Side-chain swaps in a minibinder against a DMP19 domain protein

The target was the DNA mimic protein DMP19 C-terminal domain-containing protein from a BD1-7 clade bacterium.

Target sequence: MDIGIALVQKCEAAREAGLTAAMVKETESDTTRLILASIFYADVKSGGFAKFVYNANGVYLPEMVDVLTAIGAENTNSHLDAVLNYCVSHHDDYVAFLEGDFTDSSFKEKLNALTESYEASEAHMEIEAADTLQKLLDHAK

Starting binder sequence: MRLSEILDGYHRLKEVAYFGSDDERYSFLRRNPEARRRAEELFDEFASASFRFFRGDASLFERLEELAERADALIEELEERAR

Folding the sequences together gives this model.
Amino acid sequence: MDIGIALVQKCEAAREAGLTAAMVKETESDTTRLILASIFYADVKSGGFAKFVYNANGVYLPEMVDVLTAIGAENTNSHLDAVLNYCVSHHDDYVAFLEGDFTDSSFKEKLNALTESYEASEAHMEIEAADTLQKLLDHAK
Amino acid sequence: MRLSEILDGYHRLKEVAYFGSDDERYSFLRRNPEARRRAEELFDEFASASFRFFRGDASLFERLEELAERADALIEELEERAR
């Protein structure tokens, strides 16, 4: 199965099961790593960092940095770091973005620009961590 | 303090608190429940503040800086004990 298809399917299953902040905070298992990686892939693919940040809703942003570090996705982690620094330095705009209905804003436009930079890099999470992600997917079966 | 430094402290403390027994650097925690309890308690404070900050409480940034410094200090202490 193509790794991107598998990650999308895993994200759909996780959302149906209701991923919680307590679950992510209490354990950092291979299952949690796979779930967060799957969510990251699906959201960034469908709507960029803006979608990922919006859906995360402040719940698992530091934890996603943990996951990218653990699976060796260094380029992806560098791009996510830029996103999180922007959220911190523009915290009022970030909060307004979370409270909105995903409508256009200068904050969202910046996140879209950061997504374009990530896409142009071509060293995406599912490429640079492919072997590790495949092991996680195989273990979860 | 920069966010990357704060998050480095967050990640390192999380590893010590919840996964240290699986890491050769911190394997002594399997036999030292008091040291593990200290790491877990500090991480719970750090995680709570991080959650509230990213949920919209901007005033917690200075608290996160303080927690990152405390995390660095605790990890250094535990590493000294592991040598």

All structures and binding changes here were predicted by computation, not observed in experiments.

Round 1 made F54D+R55L in the binder's third helix. F54 had nestled against target G58, L61, P62 and V88, with a backbone hydrogen bond to Y94, while R55 had hydrogen-bonded to target N57 and lain against G58. By the model's reckoning, the variant bound far more weakly than the starting design, which remained the incumbent. No reliable complex emerged. A carboxylate probably suited that nonpolar patch poorly, though leucine also lacked arginine's hydrogen-bonding groups.

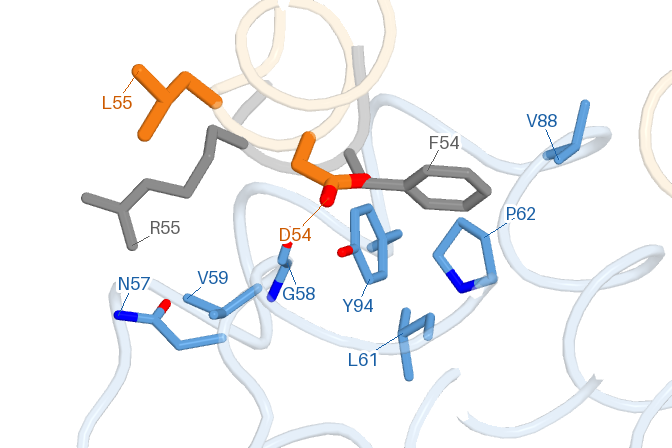
F54D+R55L overlaid on the earlier pose, with old side chains gray, new ones orange, and target residues including N57, P62 and Y94 blue. Here and below, any dashes link polar atoms that lie close in one sampled model; some don't hold up in repeat predictions, and the text doesn't count them.

Round 2 tried Y18M+R55A. Y18, in the binder's first helix, had only grazed target K25, whereas R55 had held the target's N57 loop. The predicted effect on binding was strongly unfavorable. The binder could not be placed with confidence, plausibly because alanine was too short to replace arginine at the loop.

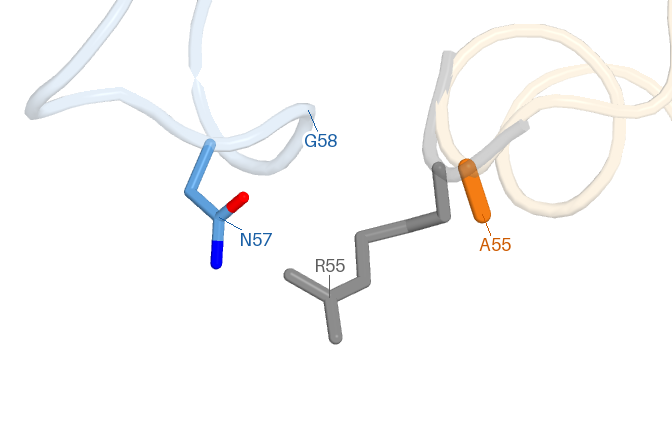
R55A beside target N57 and G58.

Round 3 brought A47E+G56T. Binder A47, in the third helix, had no lasting contact, and G56, in the following loop, had brushed target H91 and V95. The pair tended to worsen modelled binding. The pose became uncertain, which such faint contacts did not explain; perhaps the loop needed glycine's flexibility.

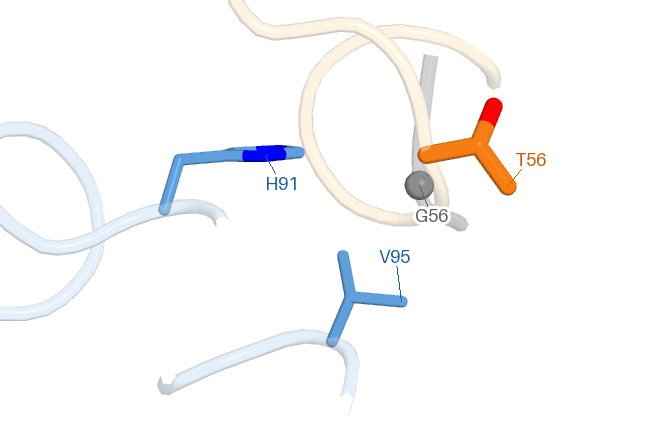
G56T near target H91 and V95.

Round 4 placed K14F+F19Y in the first helix. Both old residues had leaned on target E28, and K14 had formed a salt bridge with target D66. As a result of the swaps, much predicted affinity was lost. No dependable pose remained, and removing a positive charge from this acidic surface seemed the likelier cause.

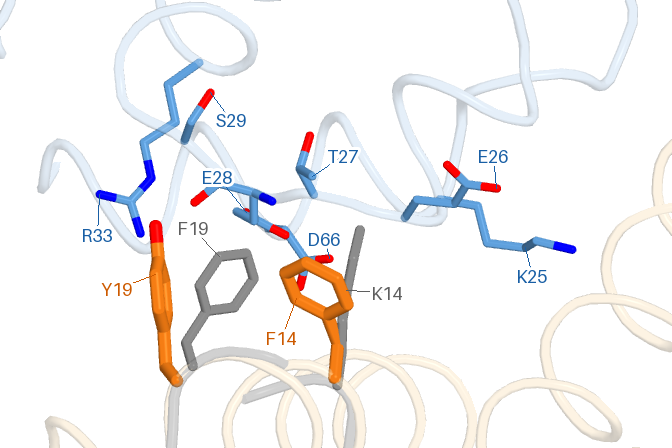
K14F+F19Y overlaid on the earlier pose, near target K25, E28 and D66.

Round 5 changed the same neighbors of target E28 with K14L+F19G. The model rated this a far weaker binder than the incumbent. Its placement was unresolved. Leucine could not form a salt bridge with target D66, and glycine may have both removed packing and loosened the helix.

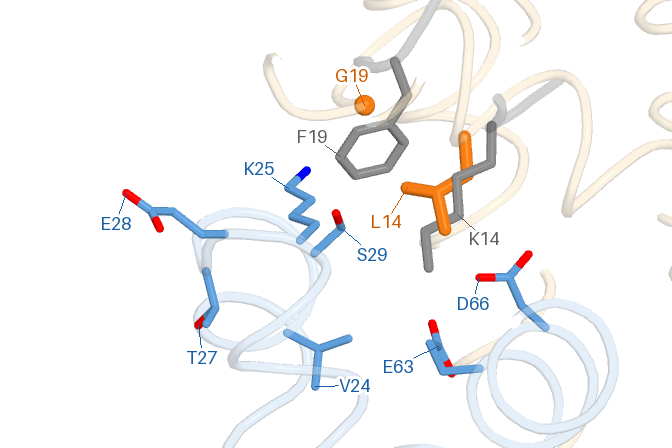
K14L+F19G with target E28, E63 and D66.

Round 6 tested Y10L+D57N. In the first helix, Y10 had rested on target P62 and hydrogen-bonded to E63; binder loop residue D57 had skimmed target H91. The computed effect was heavily unfavorable, and no convincing pose was found. Leucine probably could not stand in for tyrosine's combination of ring and hydroxyl.

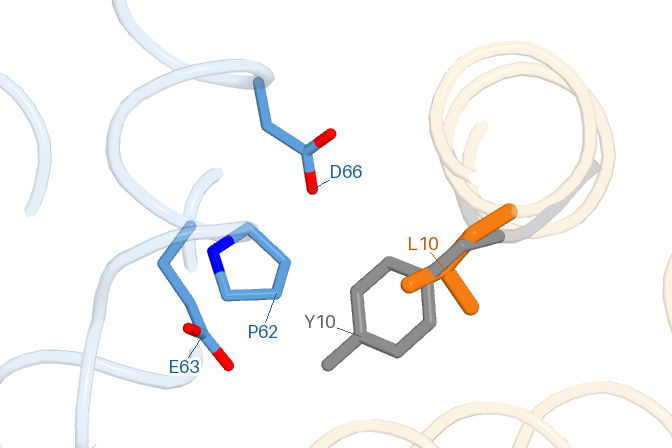
Y10L facing target P62, E63 and D66.

Round 7 introduced F51L+F54Q in the third helix. F51 had covered target V59, and F54 had occupied the patch around target L61 and P62. These swaps greatly worsened predicted binding. The model settled on no clear arrangement, suggesting that a smaller aliphatic group and a polar amide were together poor substitutes for the rings.

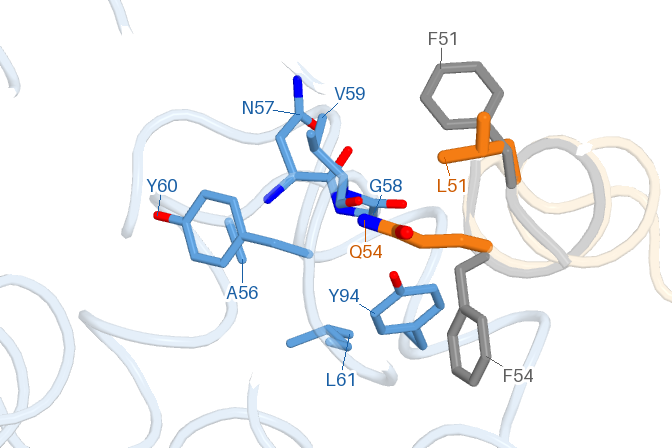
F51L+F54Q overlaid on the earlier pose, near target G58, V59, L61 and Y94.

Round 8 used F54L+D57Q, replacing the ring between target P62 and V88 and the aspartate just within reach of target H91. With these swaps, expected affinity fell steeply. The pose was again unreliable. Since binder D57 had made so little contact, hydrophobicity alone seemed insufficient at position 54.

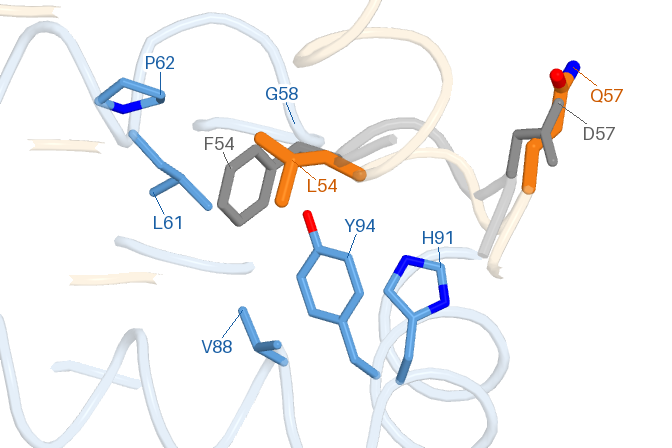
F54L+D57Q overlaid on the earlier pose, with target P62, V88, H91 and Y94.

Round 9 made L7F+A47Y. L7, in the first helix, had touched target P62, while A47 had no steady partner. By the model's reckoning, the variant was a stronger binder, and it became the incumbent, carrying both swaps forward. F7 kept target P62 and reached V65 and L84, and Y47 settled against target K25. The larger rings probably covered surface that the smaller side chains had missed, although their separate shares were unknown.

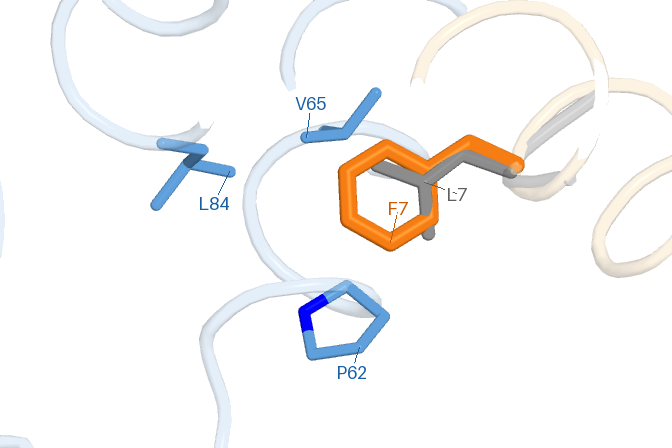
L7F among target P62, V65 and L84.

Round 10 tried S4T+K14L in the first helix. S4 had scarcely met target D81. In this incumbent, K14 had hydrogen-bonded to target T27 and the K25 backbone, besides pairing with D66. The predicted effect was severely unfavorable. No trustworthy complex formed, most likely because leucine could supply none of those polar links.

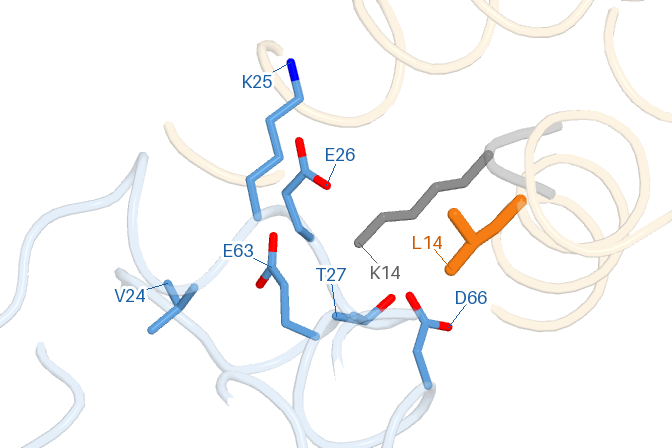
K14L beside target K25, T27 and D66.

Round 11 combined K14R+R55A, changing the lysine paired with target D66 and the arginine bonded to the backbone of target N57. In the model, the combination made binding much worse and left the pose in doubt. Keeping the charge at binder position 14 was not enough here, but R55A might have caused the loss by itself.

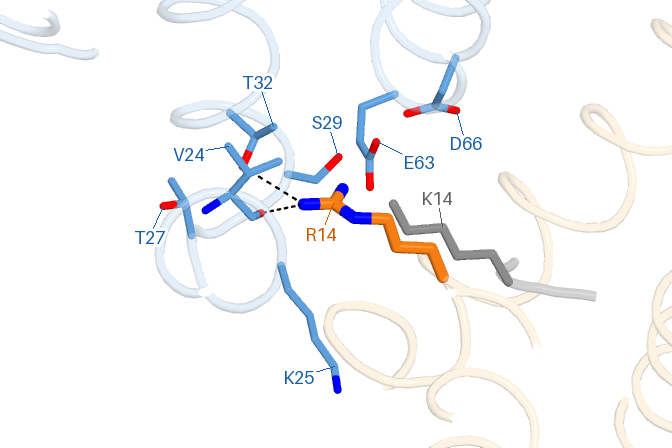
K14R near target K25, T27, E63 and D66.

Round 12 put S50A+F54M in the third helix. S50 had lightly touched target P62, and F54 had contacted target G58, L61, P62, V88 and Y94. As a result, a great deal of computed affinity was lost. The binder found no definite position, perhaps because flexible methionine could not reproduce a flat, rigid ring.

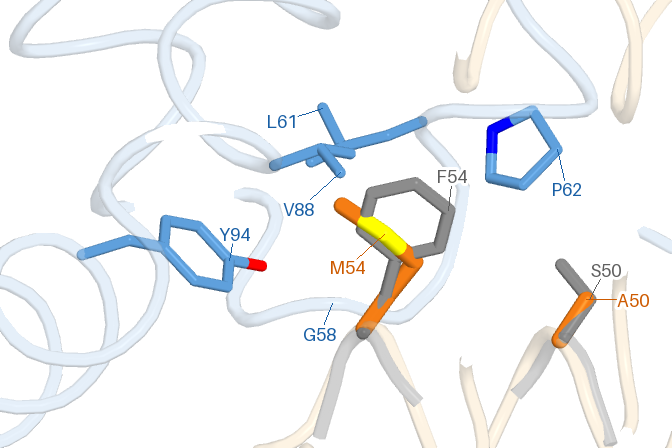
S50A+F54M with target L61, P62, V88 and Y94.

Round 13 tested F43I+R55H, also in the third helix. F43 had grazed target K25, and R55 had engaged target G58 and the N57 backbone. The model judged the variant far weaker than the incumbent. H55 nevertheless retained those contacts, while I43 had no stable partner. Binder R2 gained a salt bridge to target D81, H11 met target T69 and Y18 met target E28, but F51 left target V59. That departure may have mattered, though the contacts did not readily explain so large a drop.

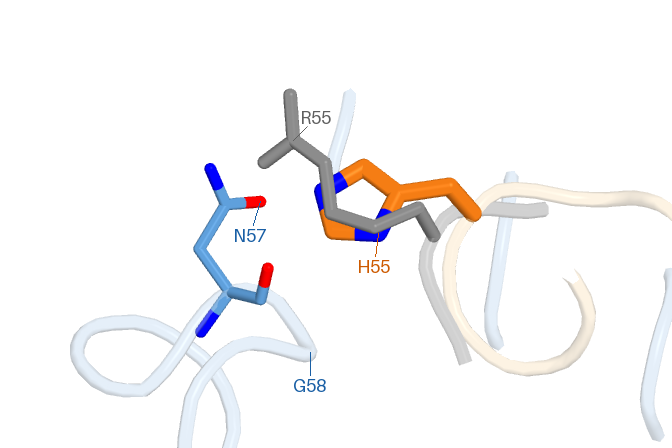
R55H against target N57 and G58.

Round 14 brought L3S+K14A. L3, early in the first helix, had lain across target L84, N85 and V88, and K14 had linked target K25, T27 and D66. The effect on binding was computed to be unfavorable. S3 hydrogen-bonded to target N85 and still touched V88, while A14 made no lasting contact. Binder F54 picked up target L84, and F7 lost target V65. The new contacts apparently could not repay the missing lysine links and nonpolar packing.

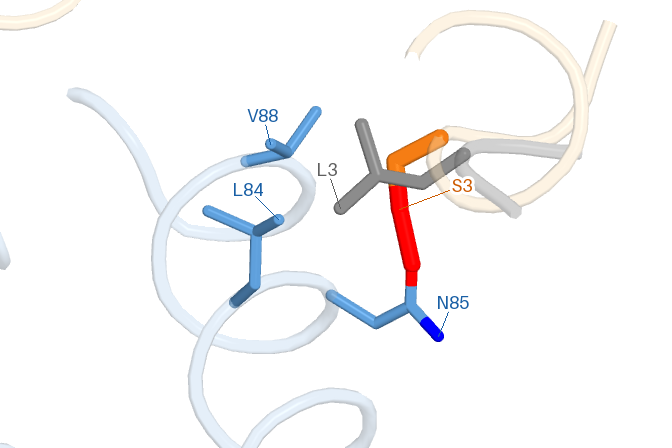
L3S alongside target L84, N85 and V88.

Round 15 used K14R+F54Y, altering the partner of target D66 and the ring beside target L61 and Y94. The pair sharply worsened predicted binding. No credible pose was obtained. The added hydroxyl may have been hard to bury, or arginine may have fitted the lysine site badly; neither swap was isolated.

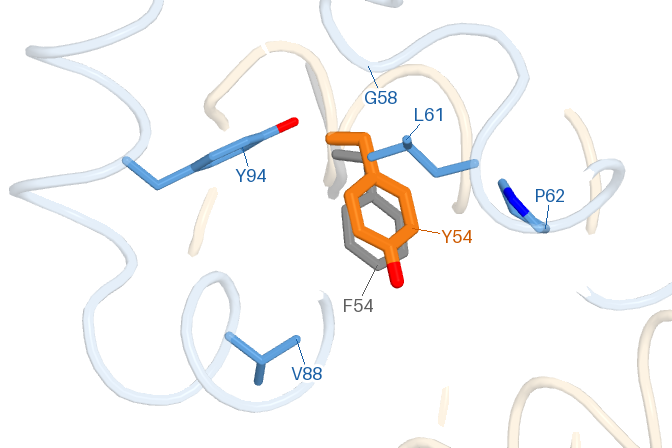
F54Y among target G58, L61, P62, V88 and Y94.

Round 16 made L3F+F19Y in the first helix. L3 had contacted target L84, N85 and V88, and F19 had rested on target E28. As a result of the swaps, much predicted affinity was gained, and both passed into the new incumbent. F3 kept leucine's partners, extended to target P62 and V65, and made a backbone hydrogen bond to N85. Y19 stayed on target E28. Binder R2 now touched target N85, while F7 gave up target V65 and L84. A ring spanning the target's helices at position 3 was a plausible explanation, but Y19 could also have contributed.

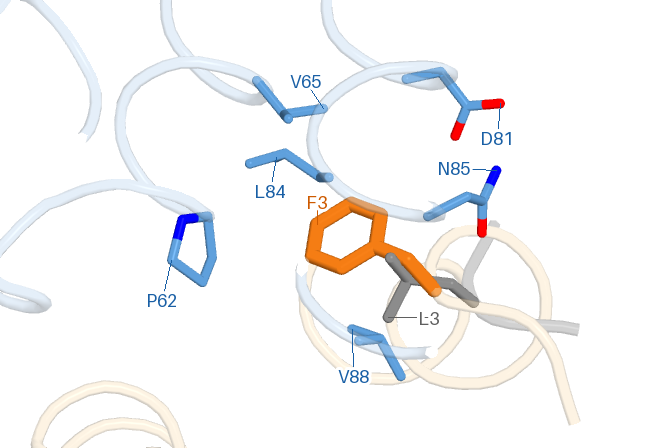
L3F with target P62, V65, L84, N85 and V88.

Round 17 tried S50L+F54Y. S50 had barely reached target P62, next to where F54 sat between target L61, V88 and Y94. By the model's estimate, this was a far weaker binder than the incumbent. Its pose could not be established. Extra bulk at either position might have crowded the region around target P62.

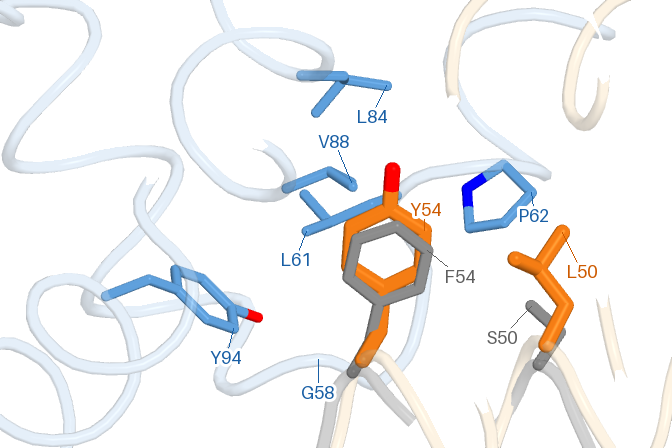
S50L+F54Y near target L61, P62, V88 and Y94.

Round 18 tested F7Y+F54L. F7 had rested on target P62, and F54 had spanned target G58, L61, P62, V88 and Y94. The predicted effect was strongly unfavorable. Y7 still touched target P62. L54 kept target G58, P62 and the backbone hydrogen bond to Y94, but no longer packed against L61, V88 or Y94. Binder F3 also lost target P62 and V65, and R2 lost target N85. Leucine probably underfilled the site, though the hydroxyl on Y7 could not be cleared of a role.

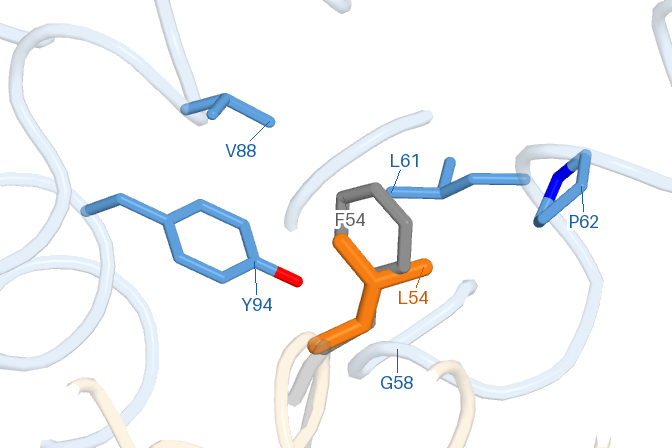
F54L beside target G58, L61, P62, V88 and Y94.

The best design overall was the round 16 incumbent, carrying L3F+L7F+F19Y+A47Y. It had a confidently modelled interface and was predicted to bind far better than the start.

Final binder sequence: MRFSEIFDGYHRLKEVAYYGSDDERYSFLRRNPEARRRAEELFDEFYSASFRFFRGDASLFERLEELAERADALIEELEERAR

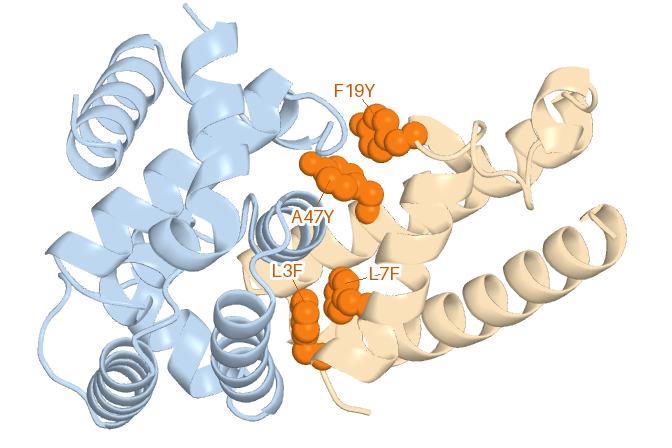
The whole final complex, with the target pale blue, the binder pale orange, and side chains that differ from the start as orange spheres.

The predictions favored aromatic coverage of the target's nonpolar surface around L61, P62, V65, L84 and V88, supplied by phenylalanines at binder positions 3, 7 and 54. Tyrosines at binder positions 19 and 47 lay against target E28 and K25, respectively, although each arrived alongside another swap and earned no separate credit. Binder F51 covered target V59, while F53, A58 and F61, never varied, lined the region of target V88 and H91.

Around that core, the favored designs kept polar partners: binder K14 for target D66, T27 and the K25 backbone, Y10 for target E63, the untested H11 for target D66, and R55 for target N57. Because swaps always came in pairs, the cautions were inferences. Every variant that replaced binder F54, K14 or R55 was predicted to bind worse, even with a similar side chain, as was the one that replaced Y10. The predictions thus favored adding aromatic bulk at binder positions 3 and 7, preserving lysine at 14 and arginine at 55, and avoiding charged, polar, aliphatic or hydroxyl-bearing substitutes for phenylalanine at 54.